Antibody Fv variants against a Streptomyces SH3b domain-containing protein

A lone tryptophan sat among the lysines, arginines and threonines of the site, a mostly stranded surface on an SH3b domain-containing protein from Streptomyces. The binder was an antibody Fv. All structures and binding effects here were predicted, not measured, and may be mistaken.

Target sequence: MQLRAPARMAATAVLALSVTAGLAVTTAPTARAAQMPCKPRVYYKINTSGVNFRTGPSTSYASKGLLYKGDWGKKIATKGSWIKLRLGQKSRTGLAKNTTGWVAKKYAYDCVPLQLD

Starting Fv: VH: DVQLQESGPSLVKPSQTLSLTCSVTGDSIKNNEWSWIRKFPGNRLEYMGYVDPDGDTDYNPSLKSRISITRDTSKNQYYLDLNSVTTEDTATYYCANFLNFYWGQGTLVTVSA VL: DIVLTQSPATLSVTPGNSVSLSCRASQSVDYDLHWYQQKSHESPRLLIKYVSTRASGIPSRFRGRGRGTRFRLSINSVETEDFGMYFCQQSNELPFTFGGGTKLEIK

This is the structural model for those sequences.
Amino acid sequence: MQLRAPARMAATAVLALSVTAGLAVTTAPTARAAQMPCKPRVYYKINTSGVNFRTGPSTSYASKGLLYKGDWGKKIATKGSWIKLRLGQKSRTGLAKNTTGWVAKKYAYDCVPLQLD
Amino acid sequence: DVQLQESGPSLVKPSQTLSLTCSVTGDSIKNNEWSWIRKFPGNRLEYMGYVDPDGDTDYNPSLKSRISITRDTSKNQYYLDLNSVTTEDTATYYCANFLNFYWGQGTLVTVSA
Amino acid sequence: DIVLTQSPATLSVTPGNSVSLSCRASQSVDYDLHWYQQKSHESPRLLIKYVSTRASGIPSRFRGRGRGTRFRLSINSVETEDFGMYFCQQSNELPFTFGGGTKLEIK
Repeated sequence: MQLRAPARMAATAVLALSVTAGLAVTTAPTARAAQMPCKPRVYYKINTSGVNFRTGPSTSYASKGLLYKGDWGKKIATKGSWIKLRLGQKSRTGLAKNTTGWVAKKYAYDCVPLQLD
Repeated sequence: DVQLQESGPSLVKPSQTLSLTCSVTGDSIKNNEWSWIRKFPGNRLEYMGYVDPDGDTDYNPSLKSRISITRDTSKNQYYLDLNSVTTEDTATYYCANFLNFYWGQGTLVTVSA
Repeated sequence: DIVLTQSPATLSVTPGNSVSLSCRASQSVDYDLHWYQQKSHESPRLLIKYVSTRASGIPSRFRGRGRGTRFRLSINSVETEDFGMYFCQQSNELPFTFGGGTKLEIK
């Protein structure tokens, strides 16, 4: 009965290797990585997935939805440990470009300015 | 070209509400953050607050509950209401946008009996 | 609130000479520091945004530098139209705040 490894190998060859190869076409998100501006130095990228995009600068405020690693926006302001962003593109969860919201500052990383500054 | 123009009374009596309008041309106000700033005699500038694209506001704590900033997107206007004014509220009032650095021409409001 | 302290309060200069204006923040404002010129009865005019980027139409004799809590505006070879008030302003943290200003006047 316990040819499970070989039989699973054969059946899980379905698991397959070829499906993973198709999914390994992970080049689709490359366009997102190229598009965050760094000038002027007001653009911030989310570095952690599952970050609440809130209506106000604390955890007591409702979430508009989640931001994921690679979502980015223009800084509008900060208040304490919170940063208000305006999304520079549609978020990975479908929040429209220009939606505003607050995230905990620890999840937002700015672009380093070009050395020419 | 985005232009901001303040309008409203130039004289308000103490204890009344100061009400100003900012008319915006060249952009839709629903797509940006719009602020009020005032300059006192003696050249001190004070940020008063803003309204954002979702209609949410931020107010300078120095103004507490006396301030209200609202908007009418159909008229492309936003408004300042400052309640219970005193002579210390005499200033030139500006509408402005801090992300794009737009400023109106300013309007002097004098609060006196 | 972040306090911006400008010095000197008044700076007298002969046209053709260069000057440097100081703005010091009570806590870091990162790069979110801007410079305005204001002449009597006019709106503030943006000179420099984000520490060092000149606004459109601003002559190259205006230069900004700094980071964090210490910022300077330099005006090389001051011209007669440069006299007036100069303000720094921070947009790093709410409430946004302005410096008290430096008056640039003819010597």

Numbering runs sequentially along each chain. In the starting model, heavy-chain CDR-H2 set aspartates against target Lys64, Lys79 and Lys84, while light-chain CDR-L3 lay along target Ala77 and Thr78 and reached the tryptophan, Trp102. Each variant was made from the working design, the best so far, and compared with it.

Variant 1. With heavy-chain P53D and light-chain L94E, the predicted hold on the target loosened sharply. Pro53 in CDR-H2 had rested on target Thr100. Leu94 in CDR-L3 had covered target Ala77 and Trp102, its backbone hydrogen-bonded to that of Thr78. No reliable pose emerged. Charges probably suited these packing sites poorly, though neither mutation was tested alone.

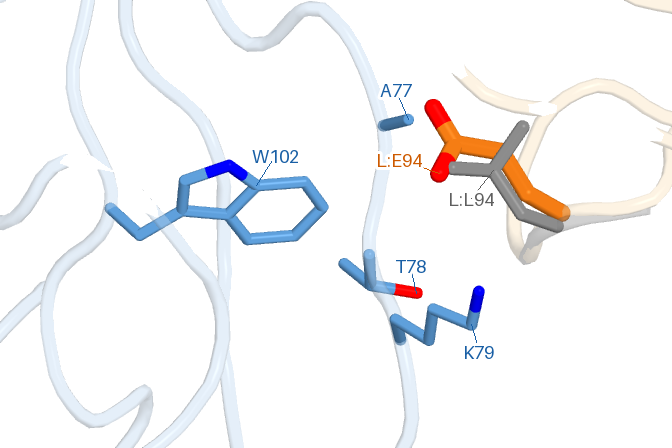
Light-chain L94E overlaid on the earlier pose near target Ala77, Thr78 and Trp102, with the old side chain gray, the new one orange and target residues blue. Only one of the repeated predictions is pictured each time, with dashes for its possible hydrogen bonds; the text follows the consensus of the predictions, so the two can differ.

Variant 2. Heavy-chain D58K with light-chain D32E seemed to hurt predicted binding badly. Asp58 in CDR-H2 had formed a salt bridge with target Lys79, and Asp32 in CDR-L1 with target Lys75. The model could not place the variant with confidence. Charge reversal opposite Lys79 was a plausible cause, but the longer acid at 32 may also have fitted poorly.

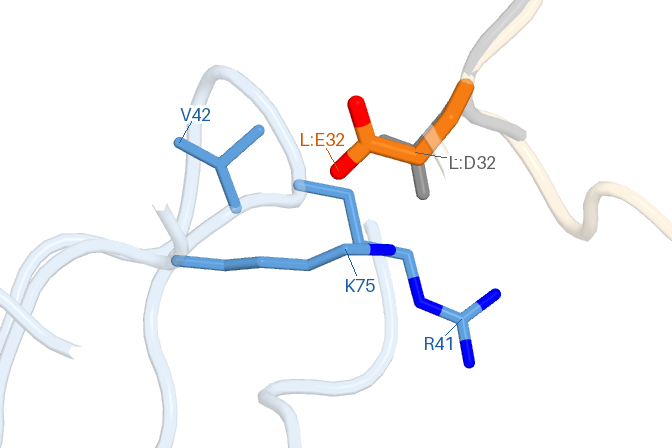
Light-chain D32E overlaid on the earlier pose near target Arg41, Val42 and Lys75.

Variant 3. The light-chain Y31E/D32T variant was predicted to associate far less readily than the working design. In CDR-L1, Tyr31 had lain against target Arg41 while Asp32 paired with Lys75. Glutamate might in principle have attracted the arginine, but the ring and the neighbouring charge were removed together, and no dependable pose remained.

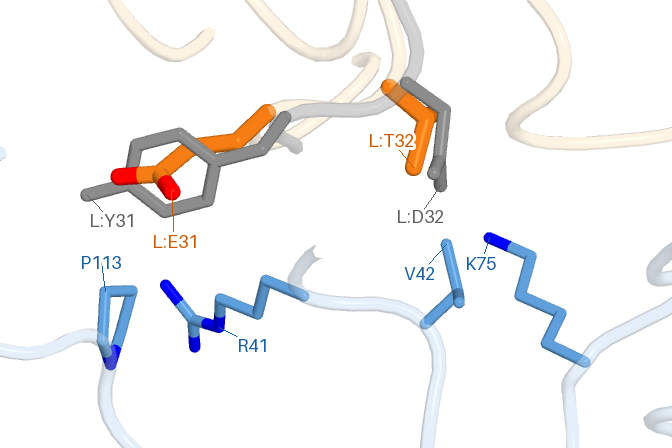
Light-chain Y31E/D32T overlaid on the earlier pose near target Arg41, Val42 and Lys75.

Variant 4. Per the model, binding after light-chain E93T/F96L moved steeply downward. In CDR-L3, Glu93 had only grazed target Thr78 and Gly80, whereas Phe96 had packed against Ala77. The variant's placement was uncertain. Leucine may have covered the small alanine less well than a ring did, but the lost acid could equally have been responsible.

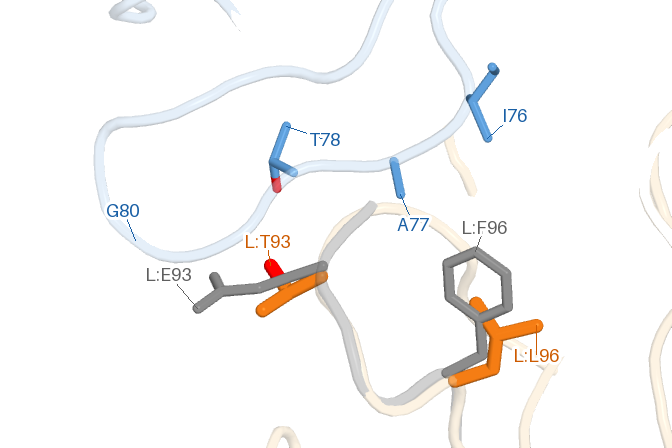
Light-chain E93T/F96L overlaid on the earlier pose near target Ala77, Thr78 and Gly80.

Variant 5. With light-chain E93Q alone, the modelled grip weakened greatly, and no trustworthy pose was found. The faint contacts of Glu93 with target Thr78 and Gly80 did not explain so large an effect. Glutamine keeps the size and drops the charge, which suggested that an acid mattered near this lysine-rich surface even without a salt bridge.

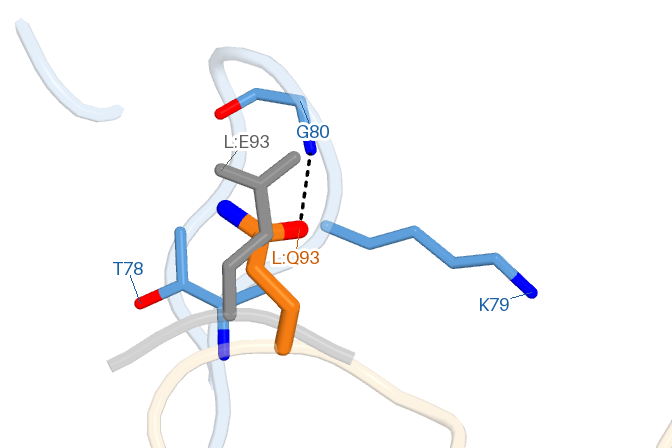
Light-chain E93Q beside target Thr78, Lys79 and Gly80.

Variant 6. Heavy-chain D52F appeared very damaging to predicted binding. Asp52 in CDR-H2 had made a salt bridge with target Lys84, and with phenylalanine the model settled on no convincing pose. A bulky neutral ring cannot balance the lysine's charge and may also have crowded the loop.

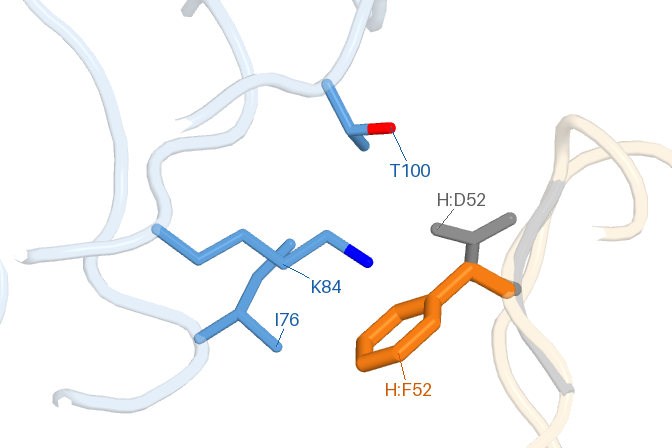
Heavy-chain D52F overlaid on the earlier pose near target Ile76, Lys84 and Thr100.

Variant 7. The heavy-chain E33Y/D58Q variant was expected to associate less readily than the working design. Glu33 in CDR-H1 had leaned on target Ile76, and Asp58 had paired with Lys79. The Fv now docked differently: Tyr33 packed against target Pro40 and hydrogen-bonded to Tyr43, while Gln58 merely brushed Lys75 and Ile76. These new contacts apparently did not make up for the original arrangement.

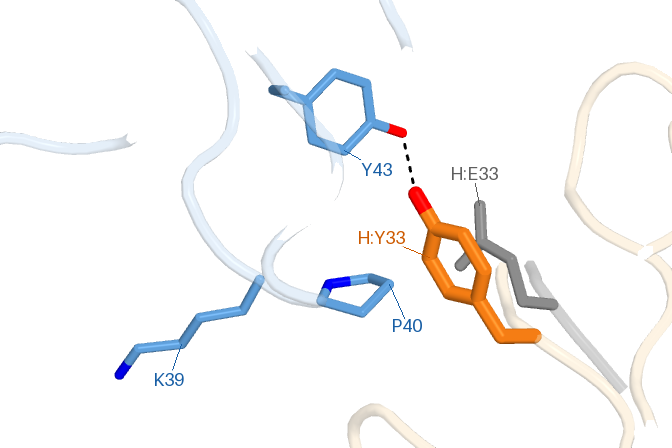
Heavy-chain E33Y near target Lys39, Pro40 and Tyr43, with the old binder overlaid on the new pose.

Variant 8. Computed binding after heavy-chain N31Q and light-chain Y50N fell a long way. Asn31 in CDR-H1 had hydrogen-bonded to target Arg86 through its backbone, which glutamine could also have done. Tyr50 in CDR-L2 had covered target Pro40 and Val42, a nonpolar patch ill suited to a small amide. That made Y50N the likelier cause, although the mutations were not separated and the new pose was unreliable.

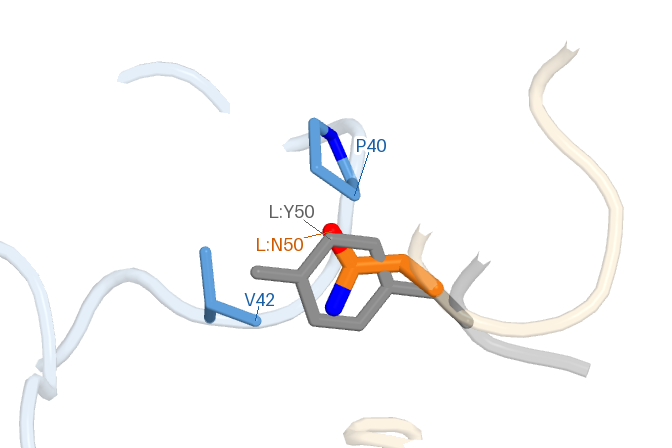
Light-chain Y50N beside target Pro40 and Val42.

Variant 9. With heavy-chain D58T, the predicted hold slackened severely, leaving no well-defined pose. Threonine is neutral and could not reproduce the salt bridge from Asp58 to target Lys79. This single mutation suggested that losing the acid at 58 could also have contributed in variants 2 and 7.

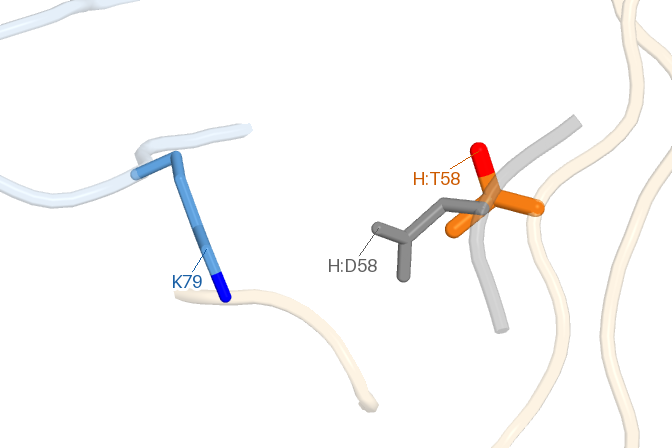
Heavy-chain D58T beside target Lys79.

Variant 10. Light-chain Y50R seemed to do great harm to modelled binding. The ring that had covered target Pro40 and Val42 gave way to a flexible, positive side chain near Arg41, and the model found no secure placement. Lost packing and charge repulsion were both plausible reasons. The starting Fv remained the working design.

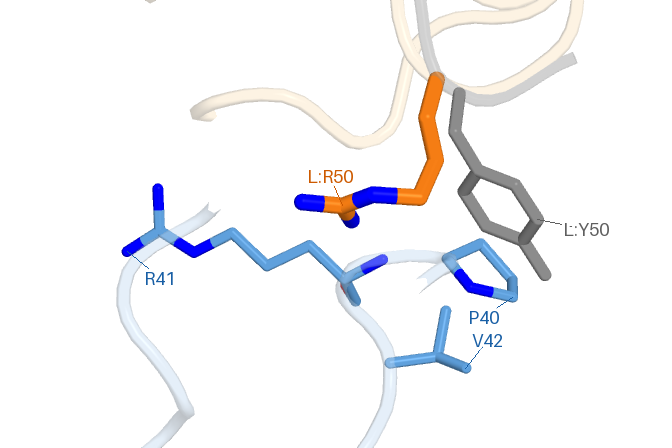
Light-chain Y50R overlaid on the earlier pose near target Pro40, Arg41 and Val42.

Variant 11. The light-chain S52D/N92D variant was predicted to associate more readily, and it became the working design. Position 52 in CDR-L2 made no lasting contact before or after. In CDR-L3, Asp92 turned the hydrogen bond from Asn92 to target Lys75 into a salt bridge, kept the backbone bonds to Thr78 and added a hydrogen bond to that residue. Heavy-chain Asn31 also gained contact with target Asn98, and heavy-chain Glu33 with Arg86. The contacts pointed to N92D, but a longer-range contribution from S52D could not be excluded.

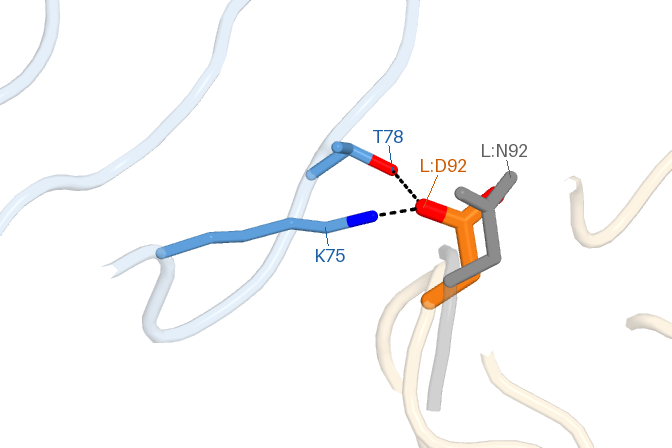
Light-chain N92D beside target Lys75 and Thr78.

Variant 12. Per the model, binding after light-chain D92E moved downward. Glu92 kept the bridge to target Lys75 and the backbone bonds to Thr78, and it reached Lys105, but the added hydrogen bond to Thr78 disappeared. Heavy-chain Glu33 and Asp58 picked up bridges to target Lys84 and Lys79, while the recent gains at Asn98 and Arg86 were lost. The shorter aspartate apparently seated the Fv better despite those extra ion pairs, and it was retained.

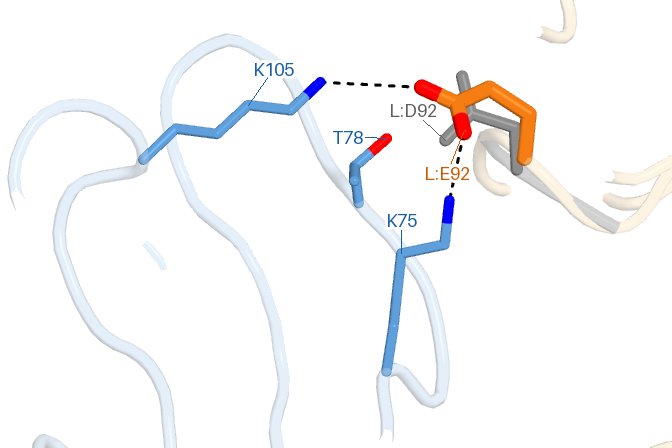
Light-chain D92E beside target Lys75, Thr78 and Lys105.

Variant 13. With heavy-chain L99P and light-chain Y50G, the computed hold became much looser. Leu99 in CDR-H3 had packed against target Lys74 and Ile76, whereas proline made no persistent contact. Gly50 only skimmed target Arg41, in place of the tyrosine's cover over Pro40 and Val42. Heavy-chain contacts with target Asn98 and Thr100 also fell away, although Asp58 bridged to Lys79. The loss of nonpolar packing, from either mutation or both, probably explained the drop.

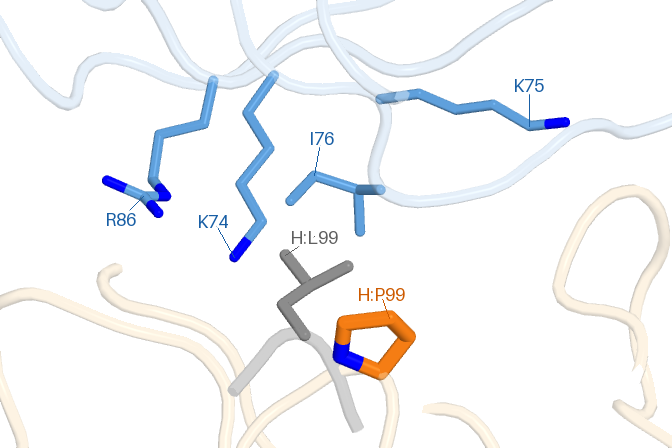
Heavy-chain L99P beside target Lys74, Lys75, Ile76 and Arg86.

Variant 14. Heavy-chain D56E seemed to help predicted binding and joined the working design. This CDR-H2 position formed a salt bridge with target Lys64 both before and after, so the contacts did not explain the gain. The longer side chain may have reached the lysine with less strain.

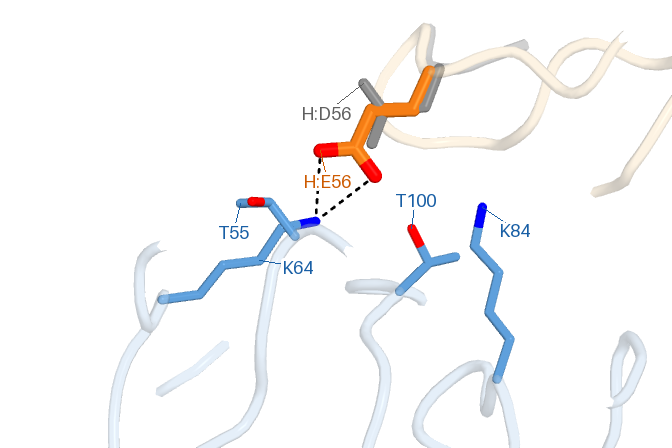
Heavy-chain D56E near target Thr55, Lys64, Lys84 and Thr100.

Variant 15. The variant with heavy-chain E56A and light-chain F96M was expected to associate far less readily than the working design. Ala56 lost the bridge to target Lys64, and Met96 did not keep the phenylalanine's packing on Ala77. Heavy-chain Glu33 gained a bridge to target Lys84, but heavy-chain packing on Ile76, Arg86 and Asn98 thinned. Either mutation could have driven the decline, and neither was kept.

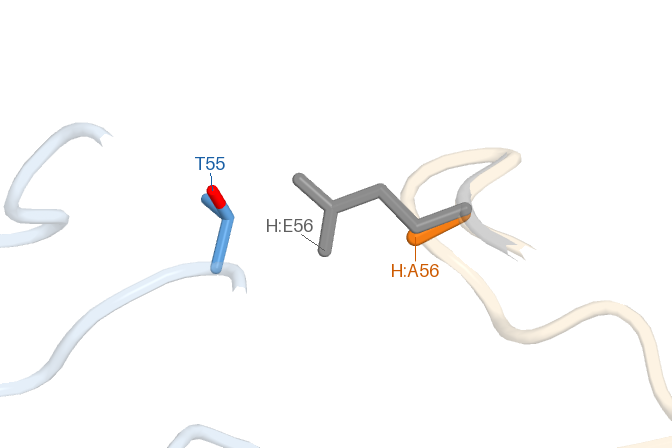
Heavy-chain E56A near target Thr55, with the old binder overlaid on the new pose.

The best design was variant 14, carrying light-chain S52D/N92D and heavy-chain D56E. It was predicted to bind far better than the starting Fv, with a confidently modelled interface.

Final Fv: VH: DVQLQESGPSLVKPSQTLSLTCSVTGDSIKNNEWSWIRKFPGNRLEYMGYVDPDGETDYNPSLKSRISITRDTSKNQYYLDLNSVTTEDTATYYCANFLNFYWGQGTLVTVSA VL: DIVLTQSPATLSVTPGNSVSLSCRASQSVDYDLHWYQQKSHESPRLLIKYVDTRASGIPSRFRGRGRGTRFRLSINSVETEDFGMYFCQQSDELPFTFGGGTKLEIK

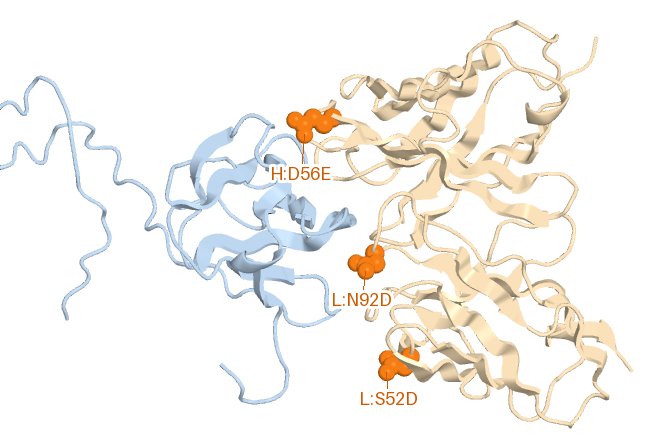
The final complex, with the target pale blue, the binder pale orange and side chains that differ from the start shown as orange spheres.

The predictions favored acids of suitable length facing the target's basic residues. On the heavy chain, Asp52 met target Lys84, Asp54 and Glu56 met Lys64, and Glu33 met Arg86. On the light chain, Asp32 and Asp92 shared target Lys75. Glutamate was preferred to aspartate at heavy-chain 56, and the reverse at light-chain 92. Light-chain Glu93 and heavy-chain Asp58 also appeared worth keeping, although neither formed a salt bridge in the final model.

Between these charges, the favored design supplied rings and nonpolar side chains: light-chain Tyr31 on target Arg41, Tyr50 on Pro40 and Val42, Leu94 on Ala77 and Trp102, and Phe96 on Ala77, with heavy-chain Pro53 on Thr100 and Leu99 on Lys74 and Ile76. The evidence for most of these came from paired mutations. Light-chain residues 92 and 94 also held target Thr78 through their backbones. The predictions argued against neutralizing the interface acids, adding positive charge, or trading the packing residues for smaller or charged ones, even when new contacts appeared in exchange.